Engineer: A phenylalanine on a helix of the target, the mitochondrial inner membrane protein Mpv17 from Gastropoda, meets both the first and third helices of our 72-residue minibinder.

The target sequence is: MVTRLWQGYSRLLKTYPLRTMAFTTGTIMTAGDCISQLAIERKGLQQYDLKRSSRFLVLGFCFFGPMMRGWYLTLDKLYAGKKFAAIKMMATDQLCMSPFFLSTFLTVMGLLKGETIQEIKNKFQKEFLPLLFTSYKIWPLAQLINFYVLPLQHRVLFVNCVALGWNTYLAWVTERKQ

The starting binder is: SPQNAATLRALIGFLEATAALMDDDDSEEEKDEAVRRARDALDDAIDAASDDPDAQFPLRFMKAAVEYFRNN

Structure prediction before any mutation:
Amino acid sequence: MVTRLWQGYSRLLKTYPLRTMAFTTGTIMTAGDCISQLAIERKGLQQYDLKRSSRFLVLGFCFFGPMMRGWYLTLDKLYAGKKFAAIKMMATDQLCMSPFFLSTFLTVMGLLKGETIQEIKNKFQKEFLPLLFTSYKIWPLAQLINFYVLPLQHRVLFVNCVALGWNTYLAWVTERKQ
Amino acid sequence: SPQNAATLRALIGFLEATAALMDDDDSEEEKDEAVRRARDALDDAIDAASDDPDAQFPLRFMKAAVEYFRNN
Repeated sequence: MVTRLWQGYSRLLKTYPLRTMAFTTGTIMTAGDCISQLAIERKGLQQYDLKRSSRFLVLGFCFFGPMMRGWYLTLDKLYAGKKFAAIKMMATDQLCMSPFFLSTFLTVMGLLKGETIQEIKNKFQKEFLPLLFTSYKIWPLAQLINFYVLPLQHRVLFVNCVALGWNTYLAWVTERKQ
Repeated sequence: SPQNAATLRALIGFLEATAALMDDDDSEEEKDEAVRRARDALDDAIDAASDDPDAQFPLRFMKAAVEYFRNN
């Protein structure tokens, strides 16, 4: 079952790269928010905020999916044919993706909530660096485990589990004061 | 709540339509039907959220995304 799902997912990535990335990112971000609301914030079903979940779905599907597709195309273009291209792409991705992700997250989420530019700036000043440092603690460690411990067929599942936990944390931290 | 129910139906319809648009086994008729159901559910949810811009903005983005992927 797992191997067959992986083969189907890989085929969809080759056939429909933008659609597949958008659906995957949207689903993971929505699931993270759902876990945050139900398990961490302990909301009952009547207290569940569907508007919040819809914002995470739009952010993942409409913004992060296309953004991640464009990011990896840009990395490939920048390093194509260069000496040590794979290592350079991996280093750039690990160092630059988190600031890019968090900047997009804080900006677009603020805009979807109808916040003013000043309110978005205030969130950047308060939340950007703590979230960035937390991301730098989690993702390099997760990738070390992924590449040195796990066999290839389990690596996508592991990264998606880490992403789900990360998005749950992100939803909790950024929405708990609302 | 009528607004929450409409929003939930719209979210479900959106996910069904986007999944249908990714499935090579679905006929063009099945894809058109899934998109129509999503569009109708999203329009209903947008109307139900007419007094709530925070609820309305994500729904309008989802509607635009469905239309984009159907045409491309």

What surrounds that ring?

Analyst: Every structure and binding outcome here is computed by a prediction model, not measured. The ring is target Phe61, part of a hydrophobic surface with Phe23, Leu57 and Val58, bordered by the positively charged Arg19, Lys51, Arg55 and Lys113. Binder Phe14, Thr18, Ala65 and Phe69 gather around it.

Engineer: The first trial mutates the binder's first helix with p.Leu15Phe. Is that predicted to bind better?

Analyst: Yes, predicted better, and it becomes the current lead. Leucine only grazes target Phe23 and Leu57, whereas phenylalanine rests against both and Thr27, probably filling spare space. Binder Phe69 also gains contact with target Ala22.

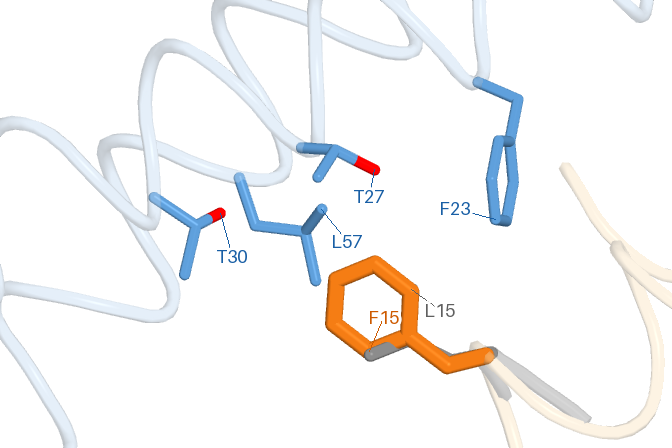
Binder p.Leu15Phe, old side chain gray and new orange, with target Phe23, Thr27, Thr30 and Leu57 in blue. Only one of the repeated predictions is pictured each time, with dashes for its possible hydrogen bonds; the discussion ignores those that don't recur across predictions.

Engineer: Should p.Met22Asn, further along that helix, bind worse than the current lead?

Analyst: Yes, predicted far worse. Methionine lies against target Arg19, Thr20 and Phe23, and the variant cannot be placed reliably. Asparagine is probably too short and polar for that patch.

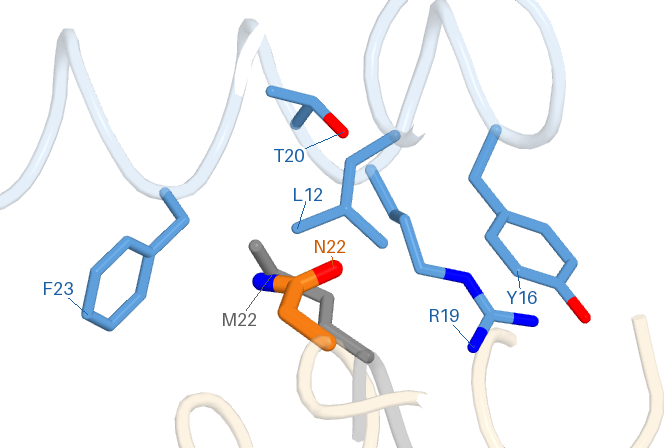
Binder p.Met22Asn with target Arg19, Thr20 and Phe23.

Engineer: My colleague thinks p.Phe57Met with p.Pro58Ile, in the third helix, weakens binding. Is that true?

Analyst: Yes, predicted binding is far poorer. Binder Phe57 skims target Leu111 and Leu112, while binder Pro58 sits against target Ser54 and Arg55. The variant has no dependable bound arrangement, and neither mutation can be blamed alone.

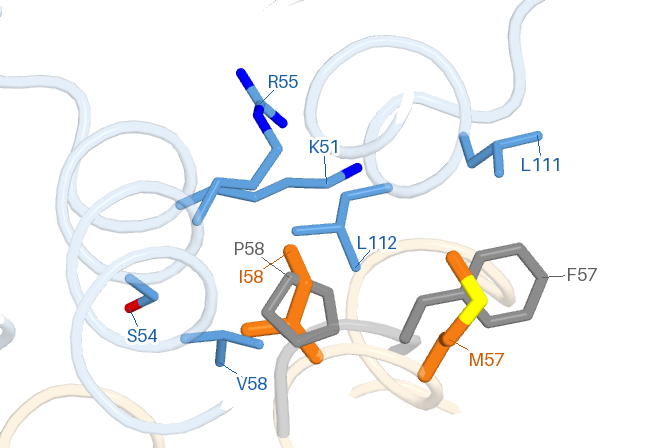
Binder p.Phe57Met and p.Pro58Ile with target Ser54, Arg55, Leu111 and Leu112.

Engineer: Is p.Phe15Gln predicted to be the better binder?

Analyst: No, predicted far worse. The ring's fit against target Phe23, Thr27 and Leu57 gives way to an uncertain binder placement. A polar amide seems ill suited to this greasy surface.

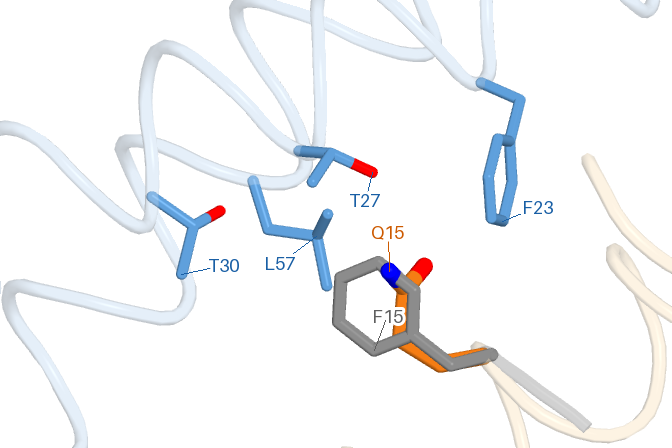
Binder p.Phe15Gln with target Phe23, Thr27 and Leu57.

Engineer: Should p.Asp54Glu with p.Phe57Leu, both in the third helix, bind worse?

Analyst: No, the pair is expected to bind better, and both are carried forward. The longer glutamate keeps aspartate's contact with target Lys113 and adds a salt bridge to target Arg55. Leucine settles against target Leu112, which the ring only brushed. This trial cannot separate their effects.

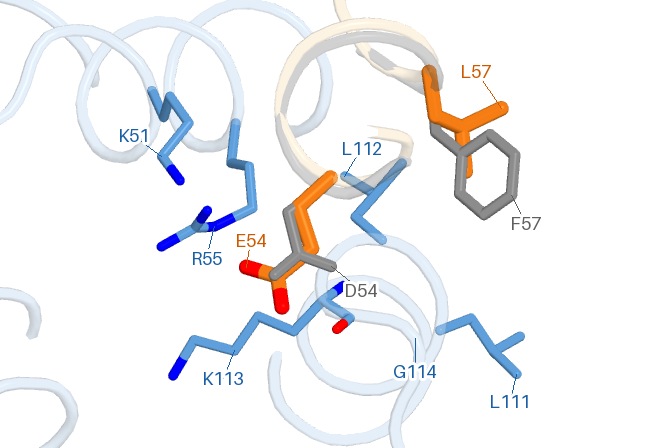
Binder p.Asp54Glu and p.Phe57Leu with target Arg55, Leu112 and Lys113.

Engineer: Does p.Leu8Arg with p.Met62Leu bind more poorly, as my colleague suspects?

Analyst: No, it is predicted to bind more strongly and becomes the current lead. In the first helix, arginine loosens leucine's contact with target Leu50, which binder Asn4 also leaves. In the third, Leu62 meets target Leu57 and Val58 as methionine did. These contacts don't explain the gain.

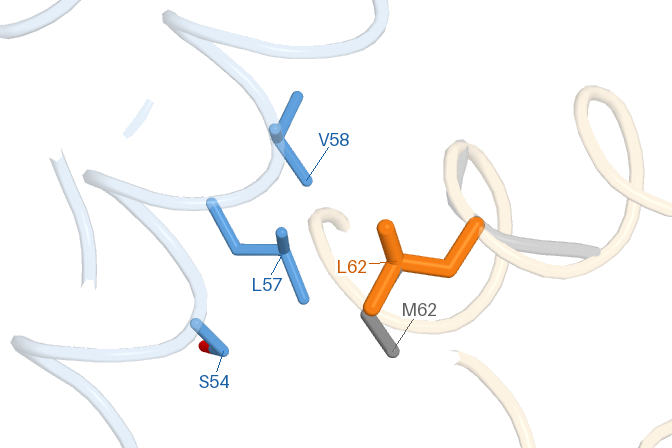
Binder p.Met62Leu with target Ser54, Leu57 and Val58.

Engineer: Is p.Asp52Trp with p.Leu62Val predicted to improve on that?

Analyst: No, predicted far worse, with no trustworthy placement. Tryptophan cannot keep the salt bridge from the binder's loop to target Lys51, and the shorter valine may not reach target Leu57 and Val58. Either could be responsible.

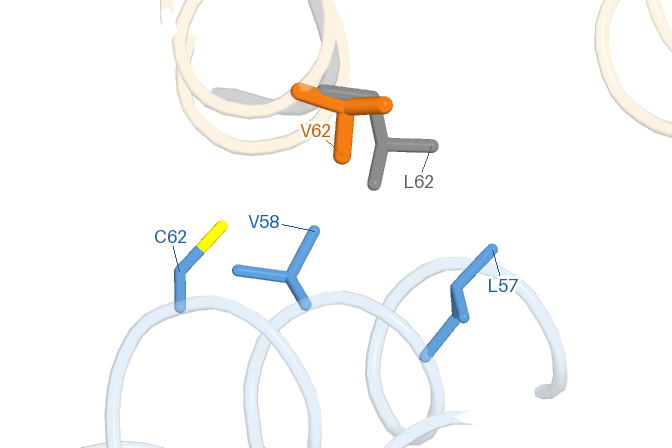
Binder p.Leu62Val, laid onto the earlier design's pose, with target Leu57, Val58 and Cys62.

Engineer: Should we expect p.Phe15Asp to bind worse than the current lead?

Analyst: Yes, predicted worse. The ring now covers target Phe23, Thr27, Thr30 and Leu57, while aspartate holds no consistent contact. Burying a charge there is probably costly.

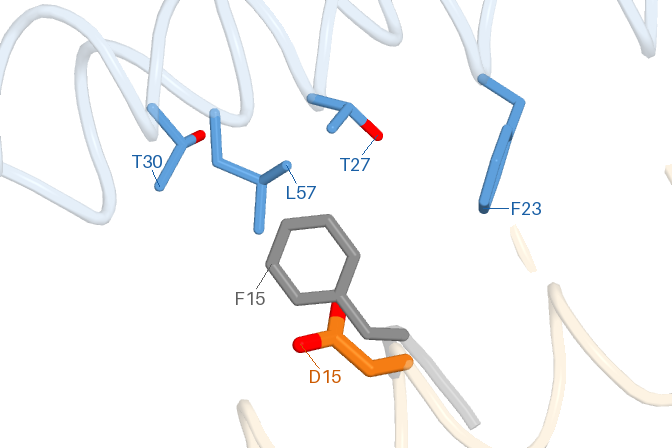
Binder p.Phe15Asp with target Phe23, Thr27, Thr30 and Leu57.

Engineer: My colleague expects poorer binding from p.Ala19Met, in the first helix. Do the predictions agree?

Analyst: No, predicted binding is comparable, so alanine stays. Methionine leans on target Phe23, which alanine hardly reaches, but the added contact brings no evident benefit.

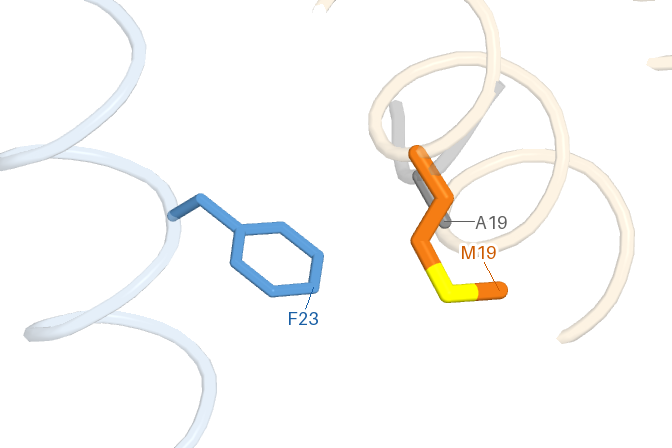
Binder p.Ala19Met with target Phe23.

Engineer: Is p.Phe69Arg, late in the third helix, predicted better?

Analyst: No, predicted worse. Phenylalanine nestles among target Leu18, Arg19, Ala22 and Phe61. Arginine keeps only target Arg19, bringing positive charges together. Lost packing and repulsion may both contribute.

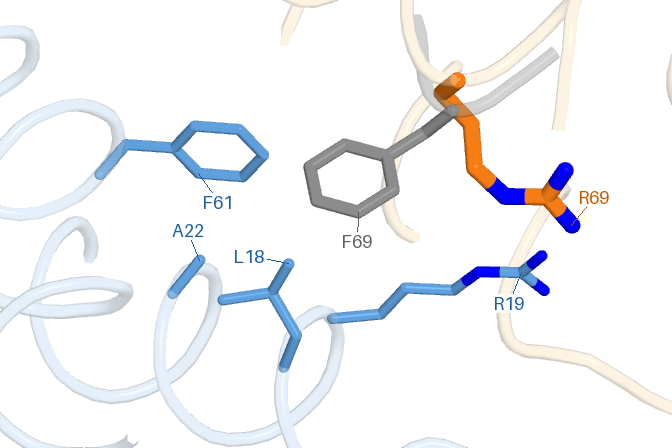
Binder p.Phe69Arg with target Leu18, Arg19, Ala22 and Phe61.

Engineer: Should the first-helix pair p.Leu11Tyr and p.Phe15Asn bind worse?

Analyst: Yes, far worse in the prediction. Tyrosine keeps leucine's contact with target Ser54, adds a hydrogen bond to it and reaches target Leu50, as does binder Thr7. Asparagine, however, sustains none of the ring's contacts. That loss fits the other polar replacements at binder position 15, though tyrosine's effect isn't isolated.

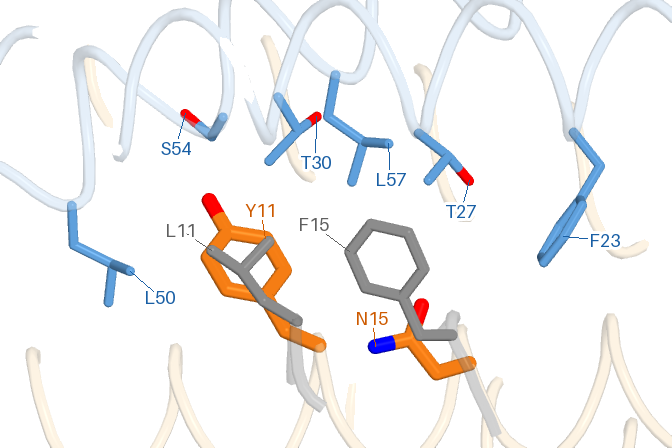
Binder p.Leu11Tyr and p.Phe15Asn with target Phe23, Leu50, Ser54 and Leu57.

Engineer: Is it true that p.Ala55Glu with p.Phe61Tyr, in the third helix, binds more poorly?

Analyst: Yes, modelled binding is weaker. Glutamate lies against target Lys51 as alanine did, and tyrosine retains the ring's contacts with target Val58, Phe63 and Leu112. A hydroxyl may be unwelcome among those nonpolar groups, but the unchanged contacts leave the cause open.

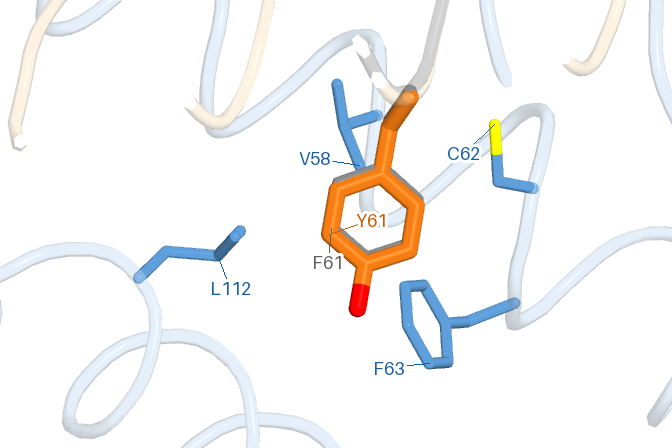
Binder p.Phe61Tyr with target Val58, Phe63 and Leu112.

Engineer: Is the reversal p.Glu54Asp predicted to bind better?

Analyst: No, predicted comparable, and glutamate stays. In the current lead it rests on target Lys113 without the earlier salt bridge; aspartate just brushes target Leu112, Lys113 and Gly114. This hints that p.Phe57Leu mattered more in their joint trial, although the binder has since changed elsewhere.

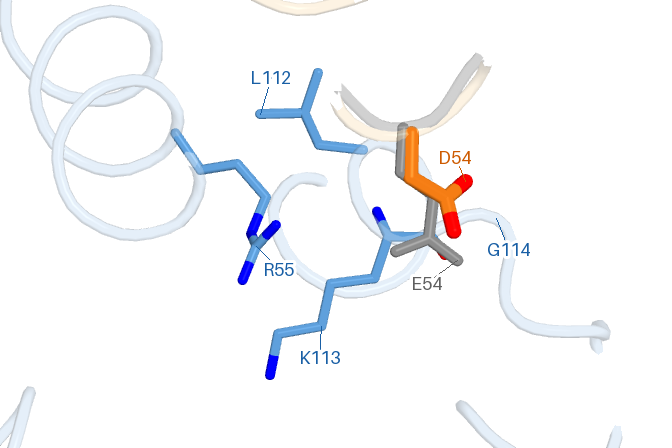
Binder p.Glu54Asp with target Arg55, Leu112, Lys113 and Gly114.

Engineer: In deciding what to keep, should we expect p.Leu62Phe to bind worse?

Analyst: Yes, predicted far worse. The ring keeps target Leu57 and Val58 and adds Ser54, but contacts shift elsewhere. Binder Leu11 trades target Ser54 for Leu50, and binder Phe15 loses target Thr27. Binder Thr7 and Pro58 gain target Leu50 and Val58, respectively. The extra bulk may push neighbours out of a better fit.

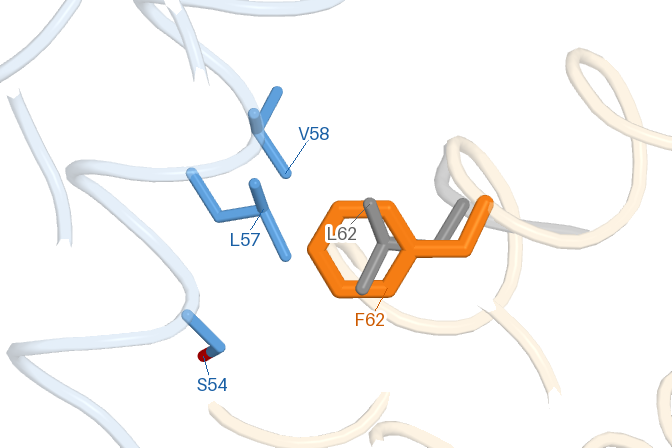
Binder p.Leu62Phe with target Ser54, Leu57 and Val58.

Engineer: My colleague thinks p.Pro58Tyr binds more poorly. Does it?

Analyst: Yes, computed binding is far poorer. Proline here sits against target Ser54, while tyrosine spreads across Lys51, Ser54 and Arg55. The added contacts don't explain the drop, though the ring may be too large for a close approach.

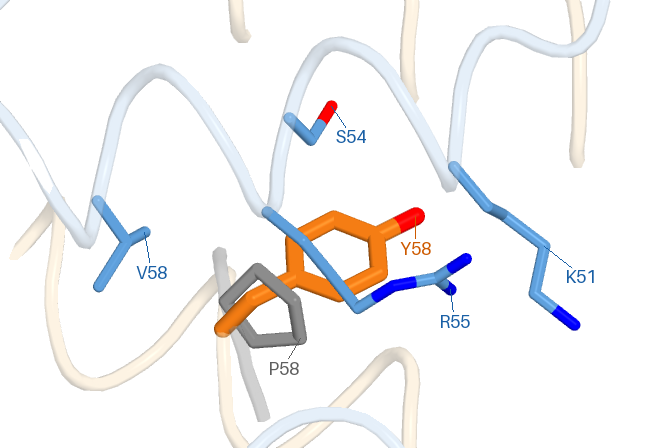
Binder p.Pro58Tyr with target Lys51, Ser54 and Arg55.

Engineer: Is p.Ala19Leu with the loop mutation p.Asp24Val predicted better?

Analyst: No, predicted comparable, so neither is kept. Leucine makes fuller contact with target Phe23 than alanine. Valine, like aspartate, only skirts target Arg11 and Tyr16, and it also grazes Thr15. Binder Leu11 loses target Ser54.

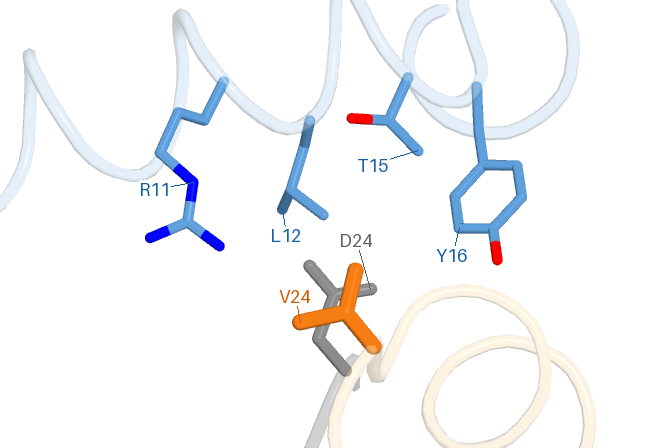
Binder p.Asp24Val with target Arg11, Thr15 and Tyr16.

Engineer: Should p.Phe69Met bind worse than the current lead?

Analyst: No, predicted about the same, and phenylalanine stays. Methionine gives up target Leu18 and Ala22 but holds Arg19 and Phe61, with a backbone hydrogen bond to that arginine. A flexible nonpolar chain apparently can stand in for the ring.

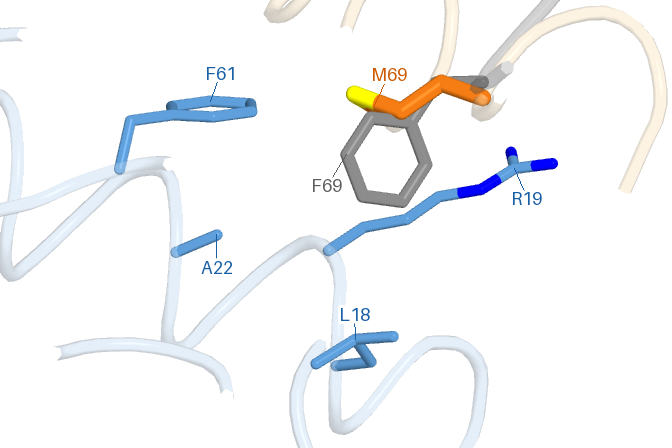
Binder p.Phe69Met with target Leu18, Arg19, Ala22 and Phe61.

Engineer: Is p.Pro58Asn a poorer binder, as my colleague believes?

Analyst: No, predicted binding is comparable, and proline stays. Asparagine replaces packing against target Ser54 with a hydrogen bond and lies against target Arg55 and Val58. Set beside tyrosine, this suggests that modest size matters more than proline itself.

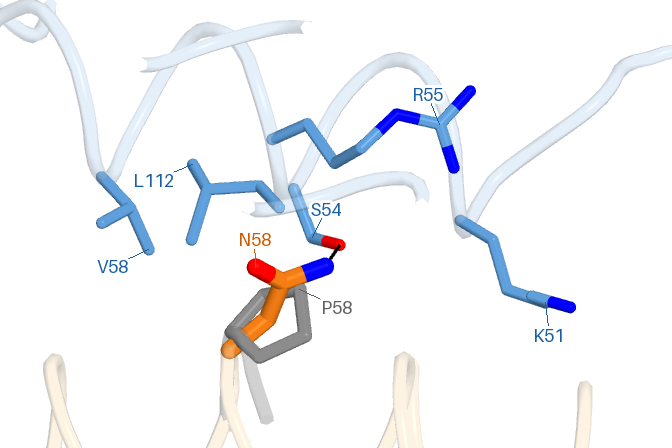
Binder p.Pro58Asn with target Ser54, Arg55 and Val58.

Engineer: Which design ranks best overall?

Analyst: The one carrying p.Leu8Arg, p.Leu15Phe, p.Asp54Glu, p.Phe57Leu and p.Met62Leu. It is predicted to bind far better than the start, with a confidently modelled interface.

Its sequence is: SPQNAATRRALIGFFEATAALMDDDDSEEEKDEAVRRARDALDDAIDAASDDPEAQLPLRFLKAAVEYFRNN

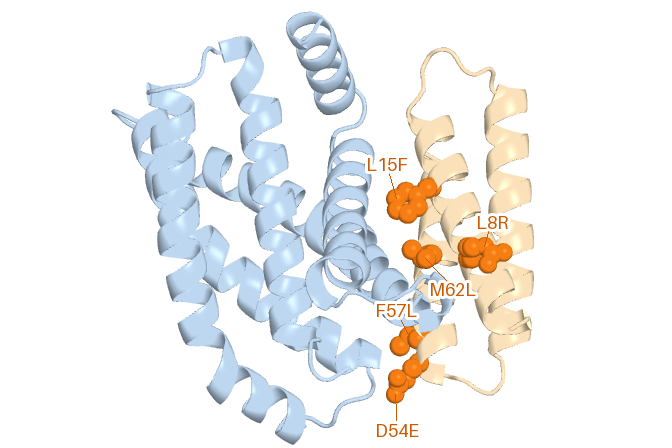
The final complex, target pale blue and binder pale orange, with side chains that differ from the start as orange spheres.

Engineer: What does this target want from a binder?

Analyst: The predictions favor closely fitted hydrophobic side chains on two helices. On the binder's first, they favor phenylalanine at 15, spanning target Phe23 and Leu57, and methionine at 22. On its third, they favor a compact residue at 58, leucine over phenylalanine at 62, and phenylalanine or methionine at 69 against target Phe61.

Paired mutations give less certain support to binder Leu57 and Phe61 near target Leu112, and to binder Asp52 opposite target Lys51. Binder Phe14, Thr18 and Ala65 also cover target Phe61, but no trial varies them.

The predictions argue against polar replacements at binder positions 15 and 22, aromatic bulk at 58 and 62, and positive charge at 69, beside target Arg19. Enlarging binder position 19 adds contact without predicted gain, so fit appears to matter more than simply touching more of the target.